Engineer: How does a binder grip a surface that mixes acidic side chains, which are costly to pull out of water, with oily and aromatic ones? That is the problem at this site on L-threonylcarbamoyladenylate synthase from Flavobacteriales.

Target: MEDKIIKAKEVILNGGVILYPTDTIWGIGCSAIIESAIKKIFKIKKRDDNKLLISLVSSIEMLERYVKSVPEYALEYLYDESPTTIIYPKVKGFNHILYGKNESIAIRLVKDNFCKALIDEINIPLISTSANISGNPFPKKFKEIDKRIINQVDYVVNHNDSNLINSKPSRIIKVSLNGQIEVIRE

Starting 87-residue minibinder: MTMFDMIKELLKEESGKDVNIVFIEADEDEDEVEREVRKEVGPDDIILLVPRDDFMAALKDNGAKNRKEAFEVMAKYLLDALRELLQ

Predicted structure:
Amino acid sequence: MEDKIIKAKEVILNGGVILYPTDTIWGIGCSAIIESAIKKIFKIKKRDDNKLLISLVSSIEMLERYVKSVPEYALEYLYDESPTTIIYPKVKGFNHILYGKNESIAIRLVKDNFCKALIDEINIPLISTSANISGNPFPKKFKEIDKRIINQVDYVVNHNDSNLINSKPSRIIKVSLNGQIEVIRE
Amino acid sequence: MTMFDMIKELLKEESGKDVNIVFIEADEDEDEVEREVRKEVGPDDIILLVPRDDFMAALKDNGAKNRKEAFEVMAKYLLDALRELLQ
């Protein structure tokens, strides 16, 4: 358990890319701070446009290091056991290529023990995107992951749960500049 | 139904009136905030002013980790605040 976290940390902090299980689906991840790592993810996914990349955090305390004042009505979703990604405006401290309109970043507070432990150890937000070539269906199990992805990542995290990932992508909520909540995807 | 929807129901049961929860920042003037909110709510509605930092600290200090635990901490906090207001 701890060995795979130590190895993943080393890869991430040195600008590498990992293939890992998330609280939703298998993902490709890297540091949210290191530009070259983020660009490597785009290359692996064959992604030419800037589509939504999700950043994972391990706690509300960590989230508030980047989002100055989390709206109280967002607490509903932050404590919800259903995985929820929230697009916050006016976020600071991420690599410049990740920002959307109004300095927005899509962030998910993870609920699973592995991602929480990894993110606590690296102490920076962890990029997450689905482990598929862009345009193809996302994989529901490790064996469905395209070999091209496996061959291009720097480390494949081995998690010994046969049913670790058979969930759907997260719900997506957007926080407006005025603090209002909009559901983007259920 | 959201957690805050459920909490508002509990506050209404406790007071007999609609309760408007308003989170305030440390640098906001409570009297000014209350005056502005009064313009937008019913004349018999209760305005419950809640210092944001104290509310968030209660969640952290009680170690709420999921929706159920968060609801229990939030509901108790806001009910206690309402009861203090009504005494």

Analyst: Every verdict on binding is a prediction from computed structures, with nothing measured. The target presents E61, E64, E72, Y73, L75, E76 and Y79 on helices, with S69, V70, D80 and E81 in loops. Each candidate makes its substitutions in the binder, starting from the running best.

Engineer: How does F23Q with E25Q compare with the starting design?

Analyst: It is predicted to fall short. The binder's strand residue F23 rests against target E72, and its loop residue E25 sits near that same acid. The candidate has no reliable pose, so I can only infer that losing the ring may outweigh any relief from charge repulsion.

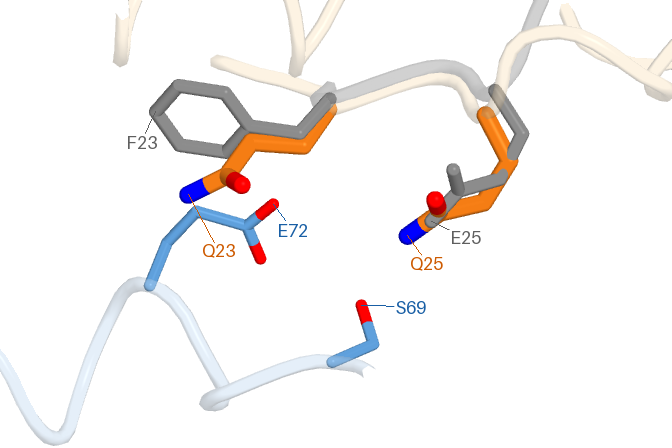
F23Q and E25Q overlaid on the earlier pose near target S69 and E72, with old side chains gray, new ones orange and target residues blue. Here and below, any dashes link polar atoms that lie close in one sampled model; the text counts only contacts that most of the models share.

Engineer: Would F55V with R67V leave binding unaffected?

Analyst: No, predicted binding drops. F55, in the binder's third helix, grazes target L75. R67, in the fourth, forms a salt bridge with target E76 and a backbone hydrogen bond with target Y79. The new placement is uncertain, but valine cannot supply that salt bridge.

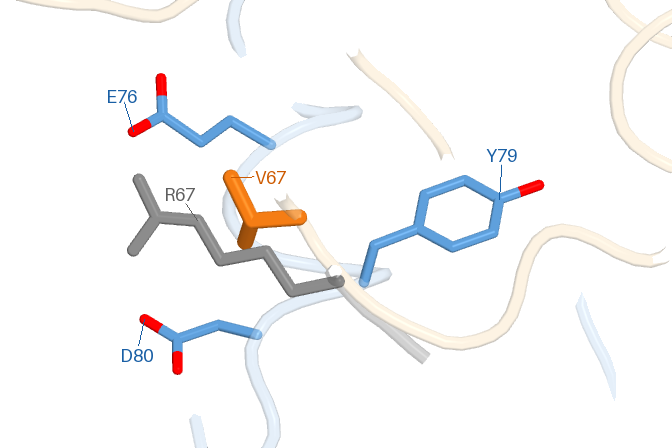
R67V with target E76, Y79 and D80.

Engineer: Is F23L with L59I likely to hurt?

Analyst: Yes, it likely does. Binder F23 leans on target E72, and L59, in the third helix, on target L75. No dependable pose emerges. Both replacements remain hydrophobic, which suggests that shape matters at one or both positions.

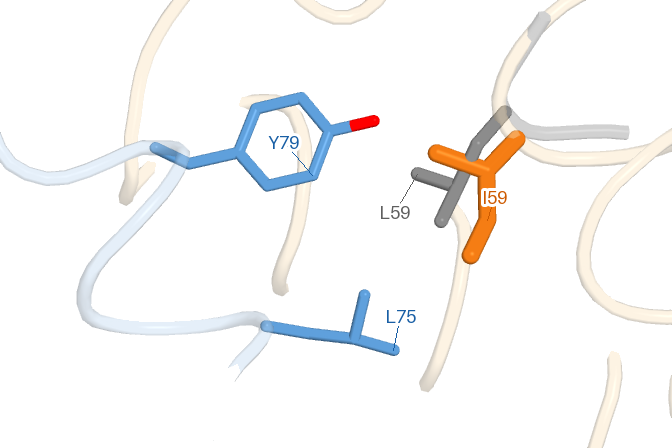
L59I with target L75 and Y79.

Engineer: How does D53N with R67K compare?

Analyst: It is predicted to outperform the start and becomes the running best. Binder K67 keeps the salt bridge and backbone bond, and also packs against target E76. Elsewhere, binder N66 meets target E81 and binder M74 meets target L75. Position 53 has no lasting contact either way, though removing its charge may suit an acidic partner. Neither substitution can take sole credit.

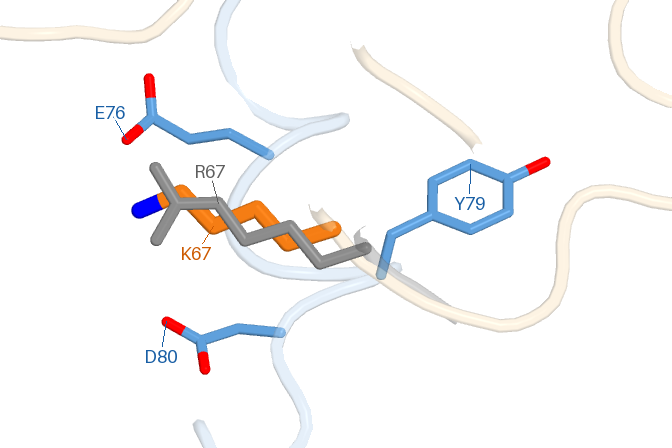
R67K with target E76, Y79 and D80.

Engineer: Would M56R, K60P and M74F together leave binding unchanged?

Analyst: No, modelled binding falls. In the third helix, R56 trades methionine's contact with target L75 for salt bridges to target E64 and E72 and a hydrogen bond to the target's V70 backbone. Binder R52 loses its own bond to V70, so the arginines may compete. Proline, poorly suited to helices, gives up K60's salt bridge with target E61. F74 adds contact with target Y79, yet the combination loses.

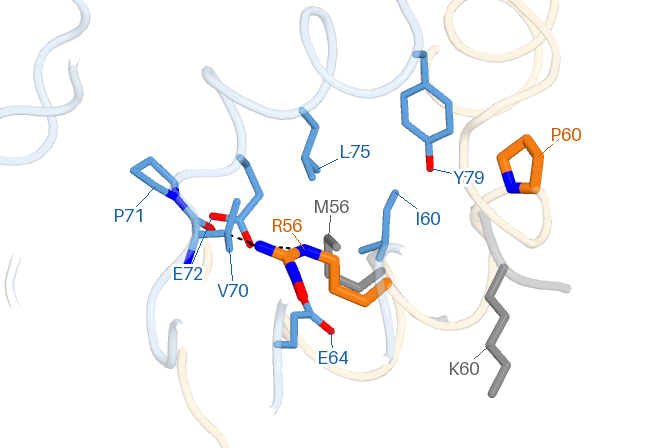
M56R and K60P with target I60, E64, V70, E72, L75 and Y79.

Engineer: Is E25I with R52I likely to weaken the interaction?

Analyst: Yes, a large loss is predicted. In the running best, binder E25 hydrogen-bonds to target S69, while R52, in the third helix, bridges target E64 and E72 and bonds to the V70 backbone. The model cannot settle on a pose, but isoleucine's side chain can make none of those polar links.

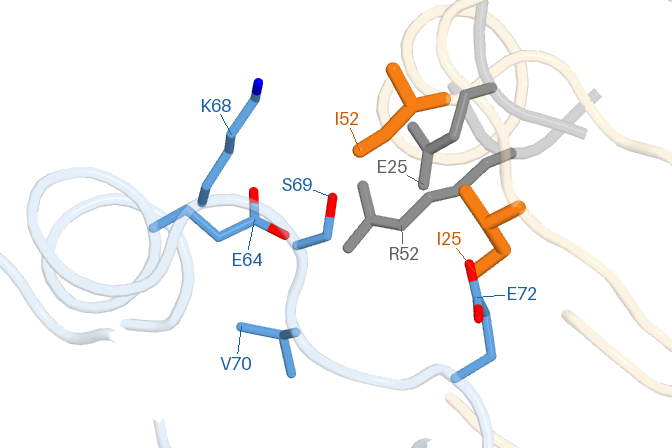
R52I and E25I overlaid on the earlier pose near target E64, S69, V70 and E72.

Engineer: Where does I21V with A70S stand against the running best?

Analyst: Far below it in predicted affinity. Shortening binder I21, in the strand, removes a faint touch on target Y73. S70, in the fourth helix, still lies against target Y79, now joined by binder M74. However, R52 loses its bridge to target E64, and K60 its packing on target E61. The binder may shift, though the local changes hardly explain so large a loss.

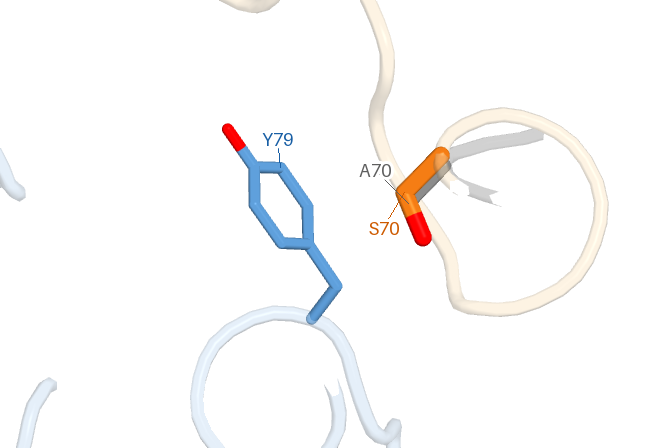
A70S with target Y79.

Engineer: Would M3R with N66I make no difference?

Analyst: No, computed binding drops sharply. M3, in the binder's first helix, lies against target E76 and hydrogen-bonds to it through the backbone. Loop residue N66 touches target E81. With no trustworthy pose the cause is unclear, but offering arginine near an acid is evidently not enough here.

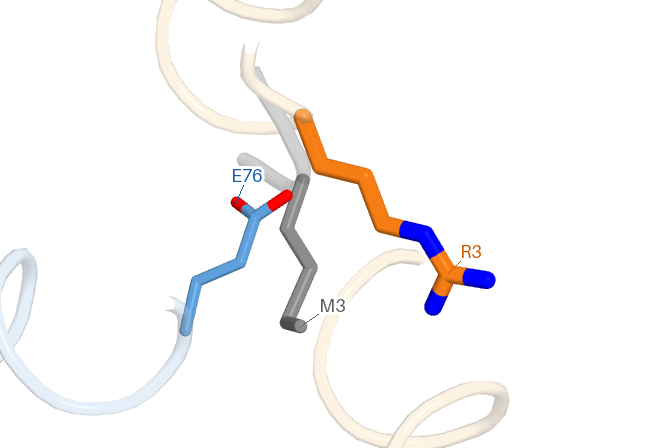
M3R with target E76.

Engineer: Are F55Y, A64M and M74Y likely to hurt?

Analyst: Yes, probably severely. Binder F55 brushes target E72 and L75, loop residue A64 sits against target Y79, and M74, in the fourth helix, meets target L75. All three grow, so crowding is plausible, but no confident placement confirms it.

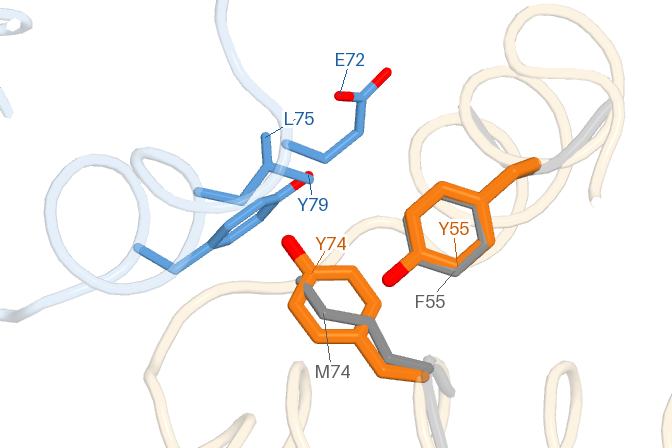
M74Y and F55Y overlaid on the earlier pose near target E72, L75 and Y79.

Engineer: How does A64M with N66I compare?

Analyst: It is predicted to fall far short, again without a reliable pose. This binder loop puts a small alanine against target Y79 and a polar asparagine against target E81. Larger or oilier residues may not fit, though neither substitution appears alone.

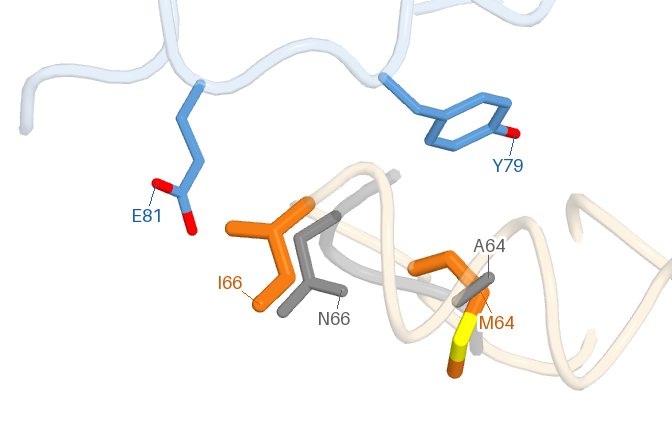
N66I and A64M with target Y79 and E81.

Engineer: Would R52K with F55A leave binding intact?

Analyst: No, expected binding falls steeply, and the pose is unresolved. Lysine keeps the charge but lacks arginine's broad, forked head, which may be needed to engage target E64, E72 and V70 together. Alanine also removes F55's ring, which only skims the target but could support the binder's fold.

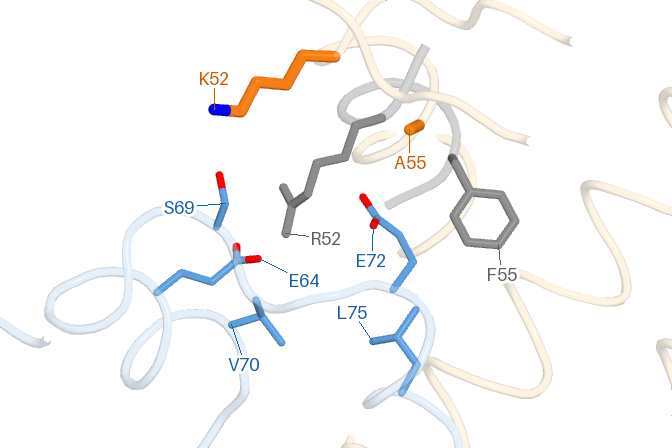
R52K and F55A overlaid on the earlier pose near target E64, S69, V70, E72 and L75.

Engineer: Is K60N with A64L likely to do harm?

Analyst: Yes, it likely weakens binding. Binder N60 loses the salt bridge to target E61 and only grazes target I60 and Y79. L64 still contacts target Y79, as M74 now does, so a larger residue can be placed there. The missing charge pair is a plausible cause.

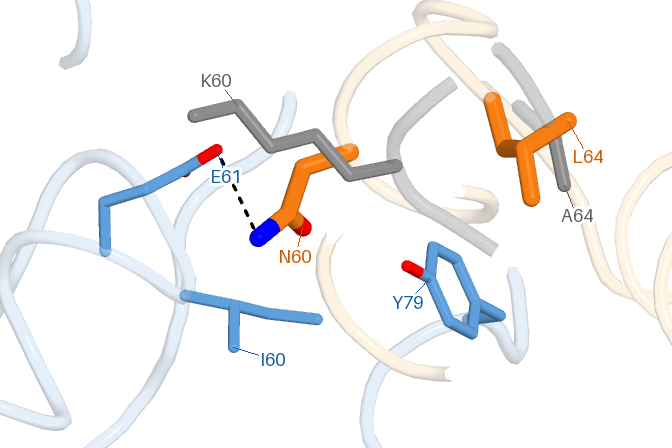
K60N and A64L with target I60, E61 and Y79.

Engineer: How does F55I with K67E measure up?

Analyst: It is predicted to be far weaker. No firm pose results, but glutamate would replace the binder's salt bridge to target E76 with repulsion. The light contacts of binder F55 with target E72 and L75 may suffer too.

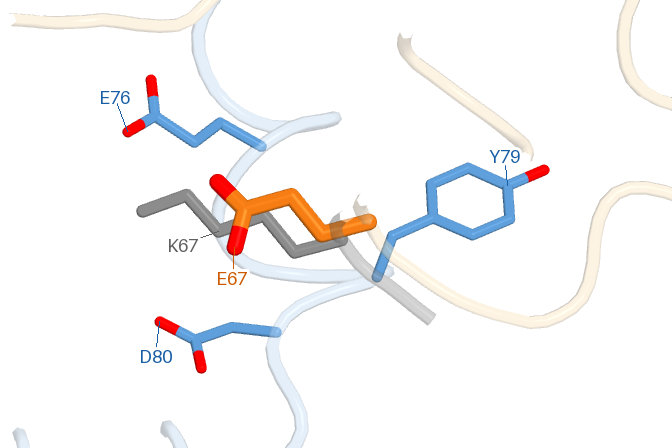
K67E with target E76, Y79 and D80.

Engineer: Would E25R with K60R leave binding as it is?

Analyst: No, predicted binding rises, making this the running best. Binder R60 keeps the packing and salt bridge with target E61. R25 loses the hydrogen bond to target S69 and merely brushes it. These contacts don't explain the gain, though a more positive binder may suit this acidic surface.

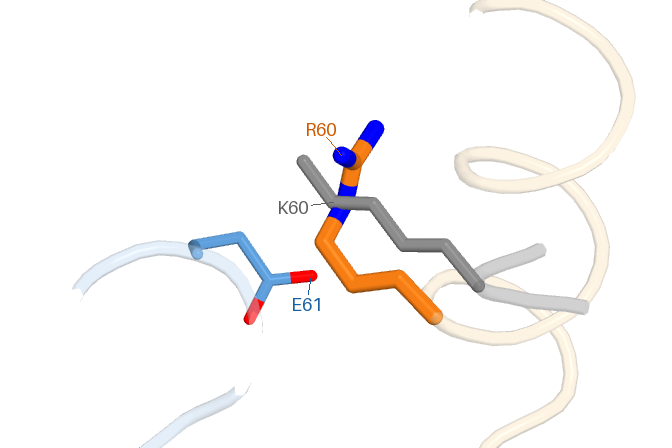
K60R with target E61.

Engineer: Are A26P, K65E and A75S likely to hurt?

Analyst: No, they are predicted to help and are carried forward. Binder positions 26, in a loop, and 75, in the fourth helix, make no stable target contact. Loop residue 65 grazes target Y79 before and after. Binder K67 shifts its packing from target E76 to Y79, T2 gains contact with target E76, and M74 leaves target L75. The cause is unclear and may be indirect.

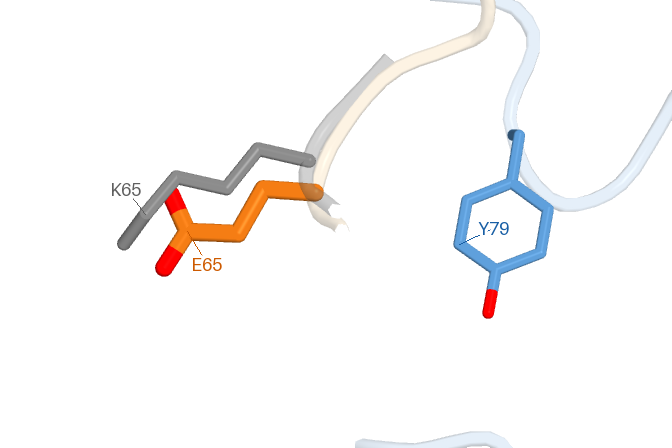
K65E with target Y79.

Engineer: Which design is best overall?

Analyst: That last candidate, carrying E25R, A26P, D53N, K60R, K65E, R67K and A75S. It has a confidently modelled interface and far stronger predicted binding than the start.

Final sequence: MTMFDMIKELLKEESGKDVNIVFIRPDEDEDEVEREVRKEVGPDDIILLVPRNDFMAALRDNGAENKKEAFEVMSKYLLDALRELLQ

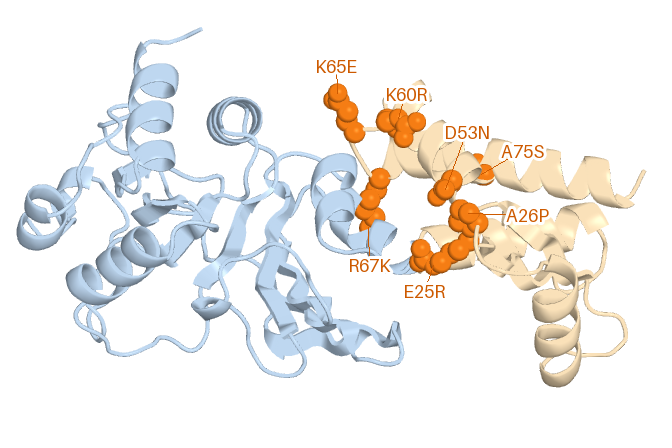
The final complex, with the target pale blue, the binder pale orange and side chains that differ from the start as orange spheres.

Engineer: What does this target want from a binder?

Analyst: The predictions favor well-placed positive charges around a hydrophobic patch. Binder R52 engages target E64, E72 and the V70 backbone, R60 faces target E61, and K67 bridges target E76 while its backbone bonds to Y79. For packing, they favor binder M3 on target E76, F4 and F23 near target E72, M56 on target L75, and L59, A64 and A70 around target Y79, with polar N66 beside target E81.

They disfavor removing or reversing the charges at binder positions 52, 60 and 67, replacing F23 or F55, and enlarging A64. Adding positive charge is no general remedy, since the candidates with M3R or M56R lose while the one with K65E gains. Because every substitution comes with others, each single-position preference remains an inference.